Mutating an antibody Fv against a Streptomyces bacteriocin

The target was a lactococcin 972 family bacteriocin from Streptomyces. Its site lay mostly on strands, presenting aromatic, polar and charged side chains beside exposed backbone. All structures and binding effects described here were predicted, and none was measured.

Target sequence: MAKVAVTASVLLAGMAVATPAQAASGVTRGHIGCFNYSYGDGISTTTVYFHNICKHTATINIWWKDGRIDYMRAATVKANGKGHLKHTGSIKSIYG

Starting Fv: VH: EVQLLESGGDLIQPGGSLRLSCAASGVTLSKYWMSWVRQAPGKGLEWVSIINIEGSTPYADSVKGRFTISRDNSKNTLYLQMHSLRAEDTAVYYCARLTNYGAADVWGKGTTVTVSS VL: DIVMTQSPSFLSASVGDRVTITCRASQGINLTLAWYQQKPGKAPKLLIQAASTLHSGVPSRFSGSGSGTEFTLTISSLQPEDFATYYCQQQASVPWTFGQGTKVEIK

Co-folded model of the target and the binder:
């Protein structure tokens, strides 16, 4: 199983940010703020699976890059909440 | 105390250009996601754009290609550069700071843009 | 785009009334919803974020509930200063759409 360390950039406004470092192939896994997350090696789309491991409500924000265009989706979930978010493109950054 | 103050709103003809400014005090703008929201006379709120701390800038479809959100960290100021203005861009434009949840917790007083022949 | 639909669009009520405003999202947004209050000639003010989290300084007579596609803002006992227009907004997907607003007026 491939493990990927995610480089955390800056903690601002109470929300931590990570810029994922993608390994040669396989699944990227990481942790940022309240969230454990993973995503696979999608060609045209990337789905991020996440789990809020905190005891309080938290938000994960995910940014995709598709060519020159950036897209954002987010989920605010309760403690222990799980979910996934999908968009075209590759992962640019994850905020948790 | 955090304050946001918009300026640069004016009366302008269709096809014209304008740059709105949002000066911040009591907060370092580069540490927050920031947004522009507008409101046409007698109408509801419309999201225009956001800028995240890494400089990503999604836009509403109605303004894409015509408006550019940016910031100048040395002046602690957010901008909205507007080109090819249309009558439907007539609105009060608000600058806002965003929370971790994406909600706007600090708003400026607004600046009025009127696009009219 | 996620369409946010508020009901009612207009509401006439008396001081002391319990007021309920609903907001429906065209697709699931989990808890990724805020409520704002706006008075004429003023900027909006944040009331509630994350569907139910009361913003600092907002009176406890305001509350929010719901998840997914159905959300409710409740004012337990309407006060004179609560006559305003109320907006919901989703932050789950750009564009971050608002509801069309609910104007609350004094009877």
């Amino acid at each position: 199983m491939a493990k990927v360390a995610v480089t955390a950039s800056v903690l601002l406004a109470g929300m931590a940010v990570a810029t994922p470092a993608q390994a040669a192939s396989g699944v990227t896994r990481g942790h940022i703020g309240c969230f454990n997350y993973s995503y696979g090696d999608g060609i045209s789309t990337t789905t991020v699976y996440f789990h809020n491991i905190c005891k309080h409500t938290a938000t994960i924000n995910i940014w995709w890059k598709d060519g020159r265009i950036d897209y954002m989706r987010a989920a605010t979930v309760k403690a222990n909440g799980k979910g996934h978010l999908k968009h075209t493109g590759s992962i640019k950054s994850i905020y948790g | 105390e955090v304050q946001l103050l918009e300026s640069g709103g004016d009366l302008i003809q269709p096809g014209g250009s304008l740059r709105l400014s949002c000066a911040a005090s009591g907060v370092t703008l580069s540490k927050y996601w920031m947004s522009w929201v507008r409101q046409a006379p007698g109408k509801g709120l419309e999201w225009v754009s956001i800028i995240n701390i890494e400089g990503s800038t999604p836009y509403a479809d109605s303004v894409k290609g015509r408006f550019t959100i940016s910031r100048d960290n040395s002046k602690n100021t957010l901008y909205l550069q507007m080109h090819s203005l249309r009558a439907e861009d007539t609105a009060v434009y608000y600058c806002a700071r965003l929370t971790n949840y994406g909600a706007a917790d600090v708003w400026g007083k607004g600046t009025t843009v009127t696009v009219s022949s | 785009d996620i369409v946010m639909t508020q009901s009612p669009s207009f509401l006439s009520a008396s001081v002391g009334d319990r007021v309920t405003i609903t907001c429906r999202a065209s697709q699931g947004i989990n808890l990724t919803l805020a409520w704002y209050q706006q008075k004429p000639g003023k900027a909006p003010k944040l009331l509630i974020q994350a569907a139910s989290t009361l913003h600092s300084g907002v009176p406890s007579r305001f509350s929010g509930s719901g998840s997914g596609t159905e959300f409710t803002l409740t004012i337990s006992s309407l006060q004179p200063e609560d006559f305003a227009t109320y907006y919901c907004q989703q932050q789950a997907s750009v564009p971050w759409t608002f509801g069309q607003g609910t104007k609350v007026e004094i009877k």

Numbering is sequential along each chain. Binder residues carry VH or VL, and unprefixed residues belong to the target. Initially, CDR-H1 and CDR-H2 surrounded W63 and Y95, CDR-H3 reached T57 and A58, and VL ran along M72 to V77. Each round mutated the incumbent, the best design so far.

In round 1, the complex bearing VH S56R, VH N100F and VL N30L was predicted to be far looser than the starting one. The original residues had bonded to D70 and K92, bonded to the A13 backbone, and touched V77, respectively. The variant could not be placed reliably, although arginine near K92 may have been repelled.

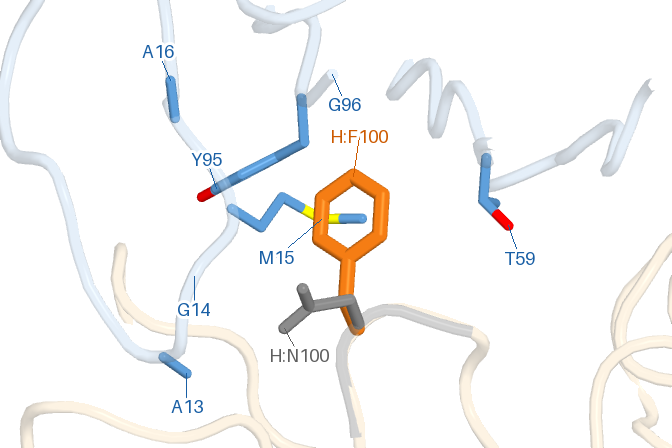
VH N100F laid onto the earlier pose near A13, G14 and T59, with the old side chain gray, the new orange and target residues blue. Dashes in these pictures mark polar contacts in a single prediction; the text counts only contacts that most of the models share.

In round 2, association with VH W33Y and VH Y101H was predicted to be favored over the incumbent. The CDR-H1 tyrosine kept tryptophan's packing against N61, W63 and Y95 and added a hydrogen bond to W63. In CDR-H3, histidine gave up T57 and T76 but bonded to T59, while VL T32 gained a bond to T76. Smaller rings with polar groups apparently suited this surface, and both mutations were carried forward.

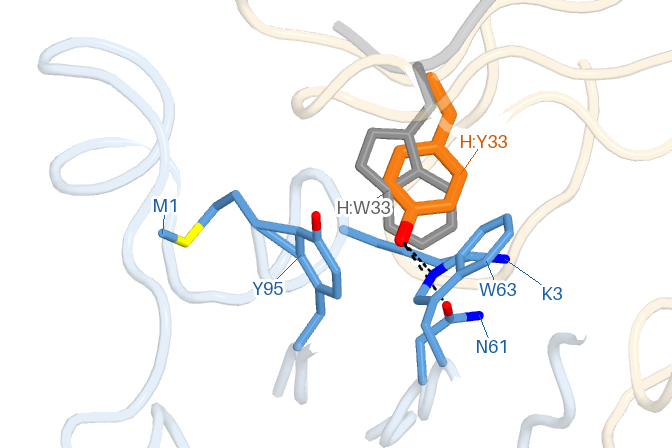
VH W33Y beside N61, W63 and Y95.

In round 3, the modelled interaction of the VH K31Y, VH N52V and VH T99W variant lost much strength against the incumbent. Lysine had rested on L11 and asparagine on W63, while threonine had no steady partner. No dependable pose emerged to explain the loss.

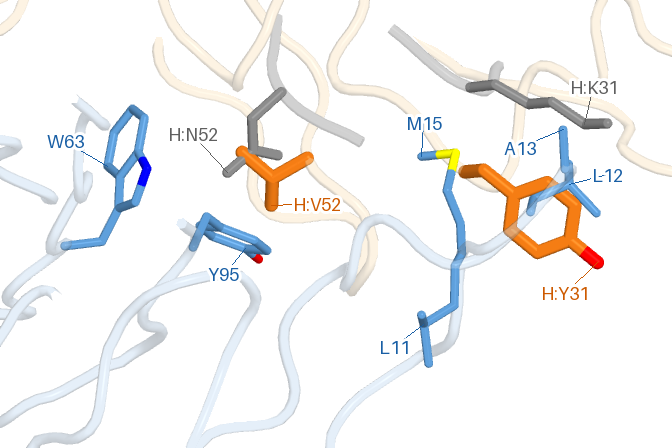
VH K31Y and VH N52V with L11, W63 and Y95.

In round 4, VH N52S and the reversion VH H101Y gave a complex predicted to be looser than the incumbent's. Serine still touched W63. Tyrosine recovered its former contacts, but the bond to T59 and the added bond from VL T32 to T76 disappeared. This suggested that histidine mattered, though serine could have shared the blame.

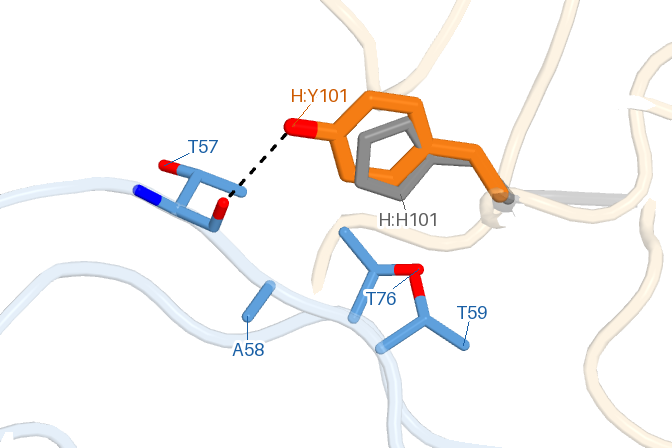
VH H101Y beside T57, A58, T59 and T76.

In round 5, with VH N100H and VH H101L, computed association was strongly disfavored relative to the incumbent. VH position 100 went from grazing T59 to resting on G14. Leucine packed against A58 and T59 but could not supply histidine's hydrogen bond, a plausible cost. The bond from VH E54 to S93 was also lost.

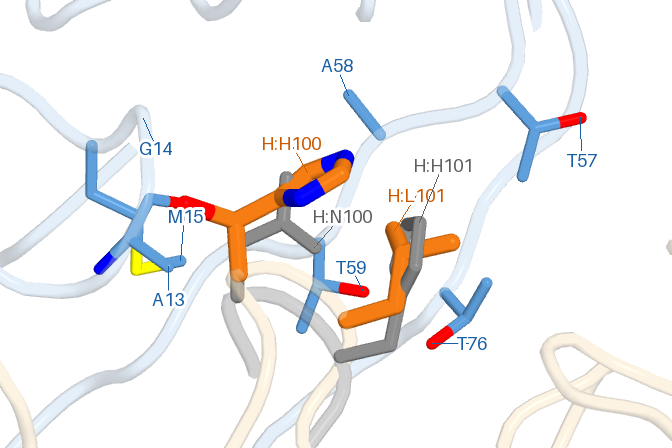
VH H101L and VH N100H near G14, A58 and T59.

In round 6, the VH N100T and VL W96E variant's predicted interaction was much weaker than the incumbent's. Asparagine had only brushed T59, whereas the CDR-L3 tryptophan had covered M72. A carboxylate would be a poor partner for methionine, but without a reliable pose this remained conjecture.

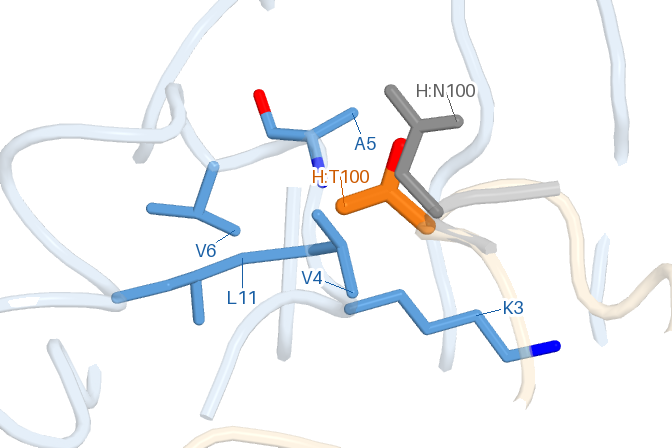
VH N100T laid onto the earlier pose near K3, V4 and L11.

In round 7, the complex bearing VH K31R and VH P58D was expected to be far looser than the incumbent's. Lysine had touched L11 and proline W63, and the variant's placement was uncertain. Aspartate may have been unwelcome beside that ring and the nearby D70.

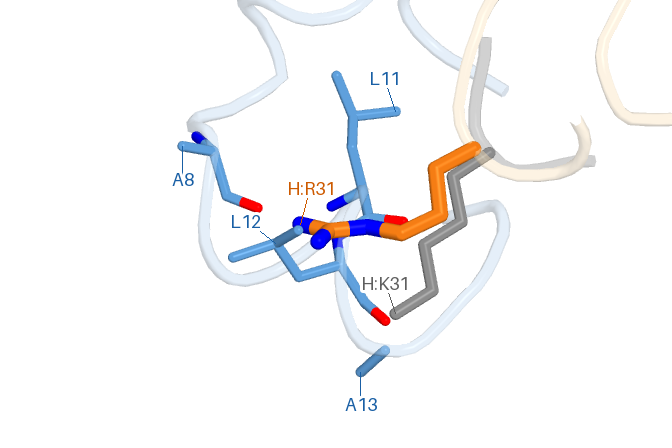
VH K31R laid onto the earlier pose near A8, L11 and L12.

In round 8, for the binder carrying VH N52D and VL T32D, predicted association was heavily disfavored against the incumbent. Asparagine had lain against W63, and threonine had bonded to both backbone and side chain of T76. No convincing pose was found, perhaps because burying charges at these neutral contacts was costly.

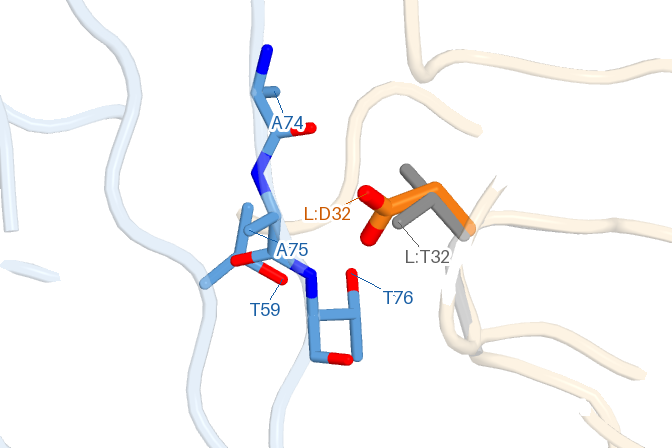
VL T32D laid onto the earlier pose near A74, A75 and T76.

In round 9, the modelled interaction of the VL N30D and VL L31I variant fell far below the incumbent's. Aspartate, like asparagine, merely skimmed A75 and T76. Isoleucine kept T76 and K78 but lost V77 and the main-chain hydrogen bond with T76. Its branching near the backbone may have disturbed CDR-L1.

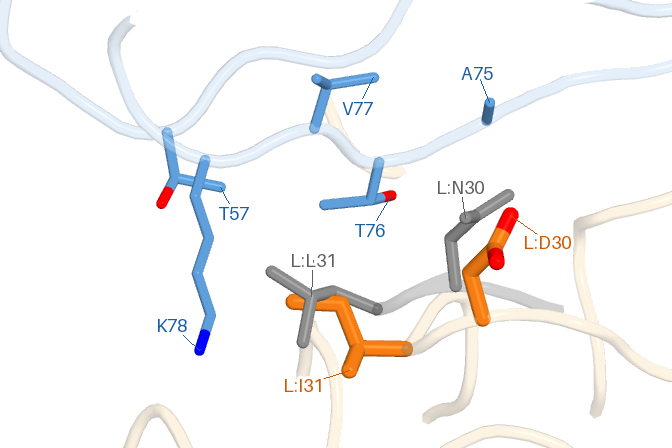
VL L31I and VL N30D beside A75, T76, V77 and K78.

In round 10, VH Y32W and VH E54I made a complex predicted to be looser than the incumbent's. Tryptophan lost tyrosine's marginal contact with L12. Isoleucine still lay against Y95 but forfeited glutamate's hydrogen bonds to S93 and Y95, suggesting that packing alone served this spot less well.

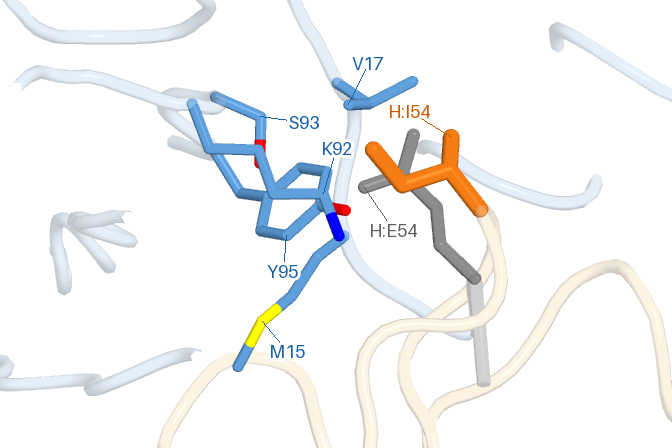
VH E54I beside K92, S93 and Y95.

In round 11, with VH P58A and VL N30T, computed association was favored over the incumbent. Alanine retained proline's contact with W63. Where asparagine had scarcely reached the target, threonine packed against A75 and bonded to the T76 backbone. This may have outweighed the loss of VH S56's contacts with D70 and VL L31's backbone bond to T76. Both mutations were retained.

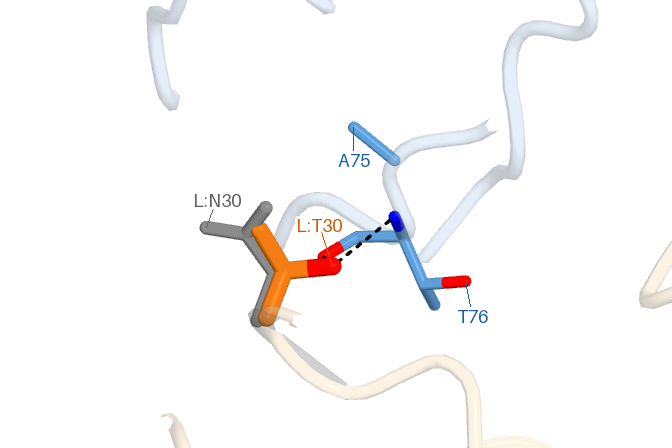
VL N30T beside A75 and T76.

In round 12, the VH Y33S and VH I50L variant's interaction roughly kept the incumbent's predicted strength. Leucine touched W63 as isoleucine had, but serine abandoned tyrosine's bond to W63 and its packing against W63 and Y95. The contacts did not explain why this cost so little. The incumbent stayed.

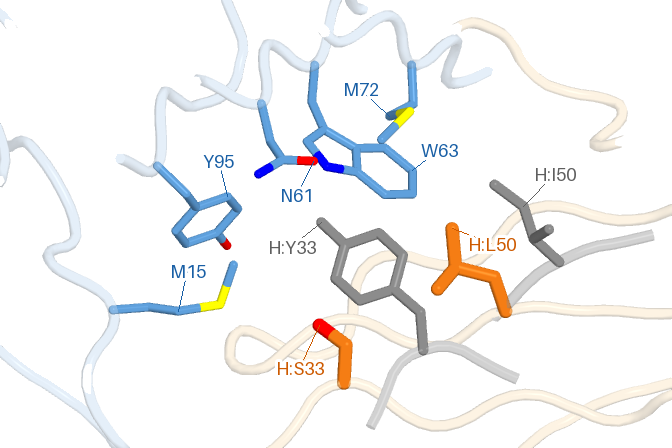
VH Y33S and VH I50L with N61, W63 and Y95.

In round 13, the complex bearing VH I53P, VH G102N and VL S93D was predicted to be tighter than the incumbent's. Proline preserved isoleucine's contact with Y95. Asparagine bonded to N61 where glycine had made no steady contact, and aspartate turned serine's glancing approach to R73 into a salt bridge. VH Y33 also gained a bond to N61, and VH E54 a backbone bond to Y95. The new polar pairings probably helped, though none was isolated. All three mutations were carried forward.

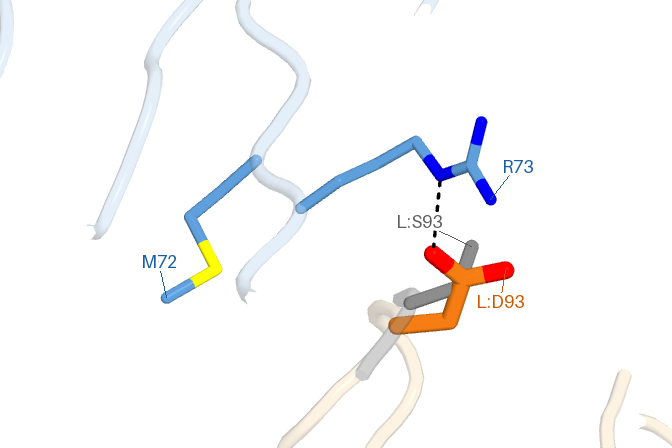
VL S93D beside M72 and R73.

In round 14, for the binder carrying VH S56K and VH T99I, modelled association was disfavored relative to the incumbent. VH position 99 still had no steady partner. Lysine kept the W63 contact but replaced serine's hydrogen bond to K92 with a close pair of positive charges, making repulsion a likely cause.

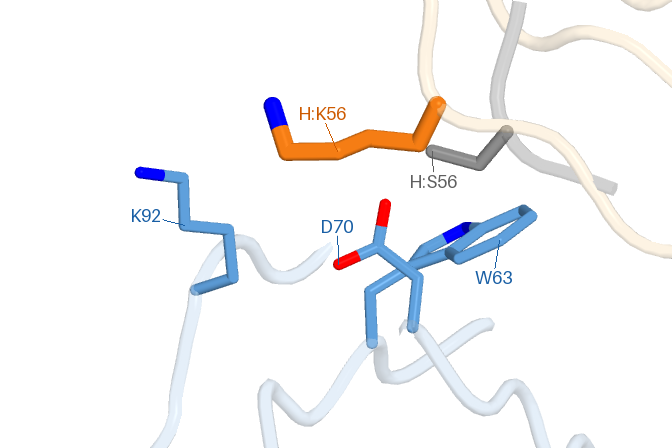
VH S56K beside W63, D70 and K92.

In round 15, the predicted interaction of the VH N102Y and VL T30V variant lost strength against the incumbent. Tyrosine rested on T59 and N61 without asparagine's hydrogen bond. Valine, lacking threonine's hydroxyl, left A75 and only grazed T76. VL T32 also lost a bond to T76, and VL V94 released M72. Added packing apparently could not replace these interactions.

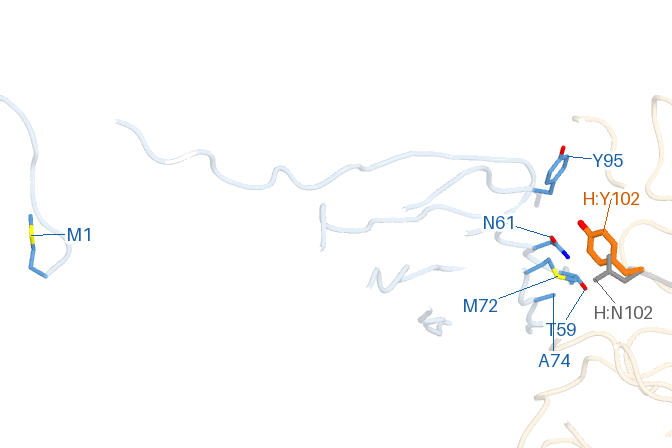
VH N102Y near T59, N61 and M72.

The best design was that of round 13, predicted to bind far better than the start through a confidently modelled interface. It carried W33Y, I53P, P58A, Y101H and G102N in VH, and N30T and S93D in VL.

Final Fv: VH: EVQLLESGGDLIQPGGSLRLSCAASGVTLSKYYMSWVRQAPGKGLEWVSIINPEGSTAYADSVKGRFTISRDNSKNTLYLQMHSLRAEDTAVYYCARLTNHNAADVWGKGTTVTVSS VL: DIVMTQSPSFLSASVGDRVTITCRASQGITLTLAWYQQKPGKAPKLLIQAASTLHSGVPSRFSGSGSGTEFTLTISSLQPEDFATYYCQQQADVPWTFGQGTKVEIK

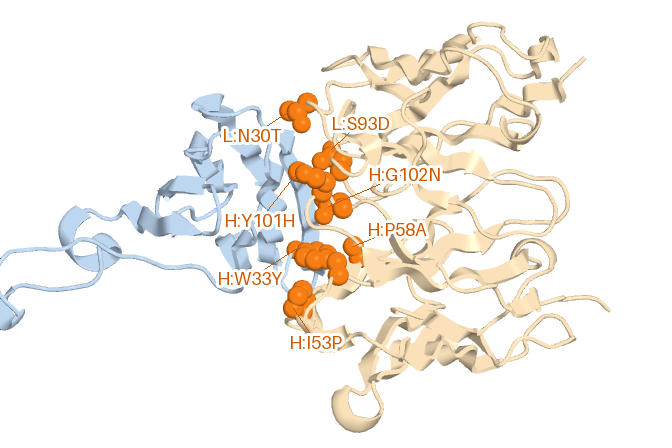
The final complex, with the target pale blue, the binder pale orange and side chains differing from the start as orange spheres.

Overall, the predictions favored packing around W63 and Y95, bordered by well-matched polar groups. VH positions 33, 50, 52, 53 and 58 supplied that packing, although VH Y33 appeared dispensable alongside VH I50L. The preferred polar partners were VH E54 for S93 and Y95, a small VH S56 for K92, VH H101 for T59, and VH N102 for N61. Along the stretch covered by VL, the predictions favored threonines at VL 30 and 32 for T76, leucine at VL 31, an acid at VL 93 for R73, and VL W96 against M72, with VL A92 and VL V94 pairing with the target backbone.

They disfavored variants that put positive charge near K92, introduced acids beside W63, M72 or T76 without a positive partner, or exchanged the polar border's hydrogen bonds for packing alone. Because mutations always came in groups, each of these preferences remained an inference.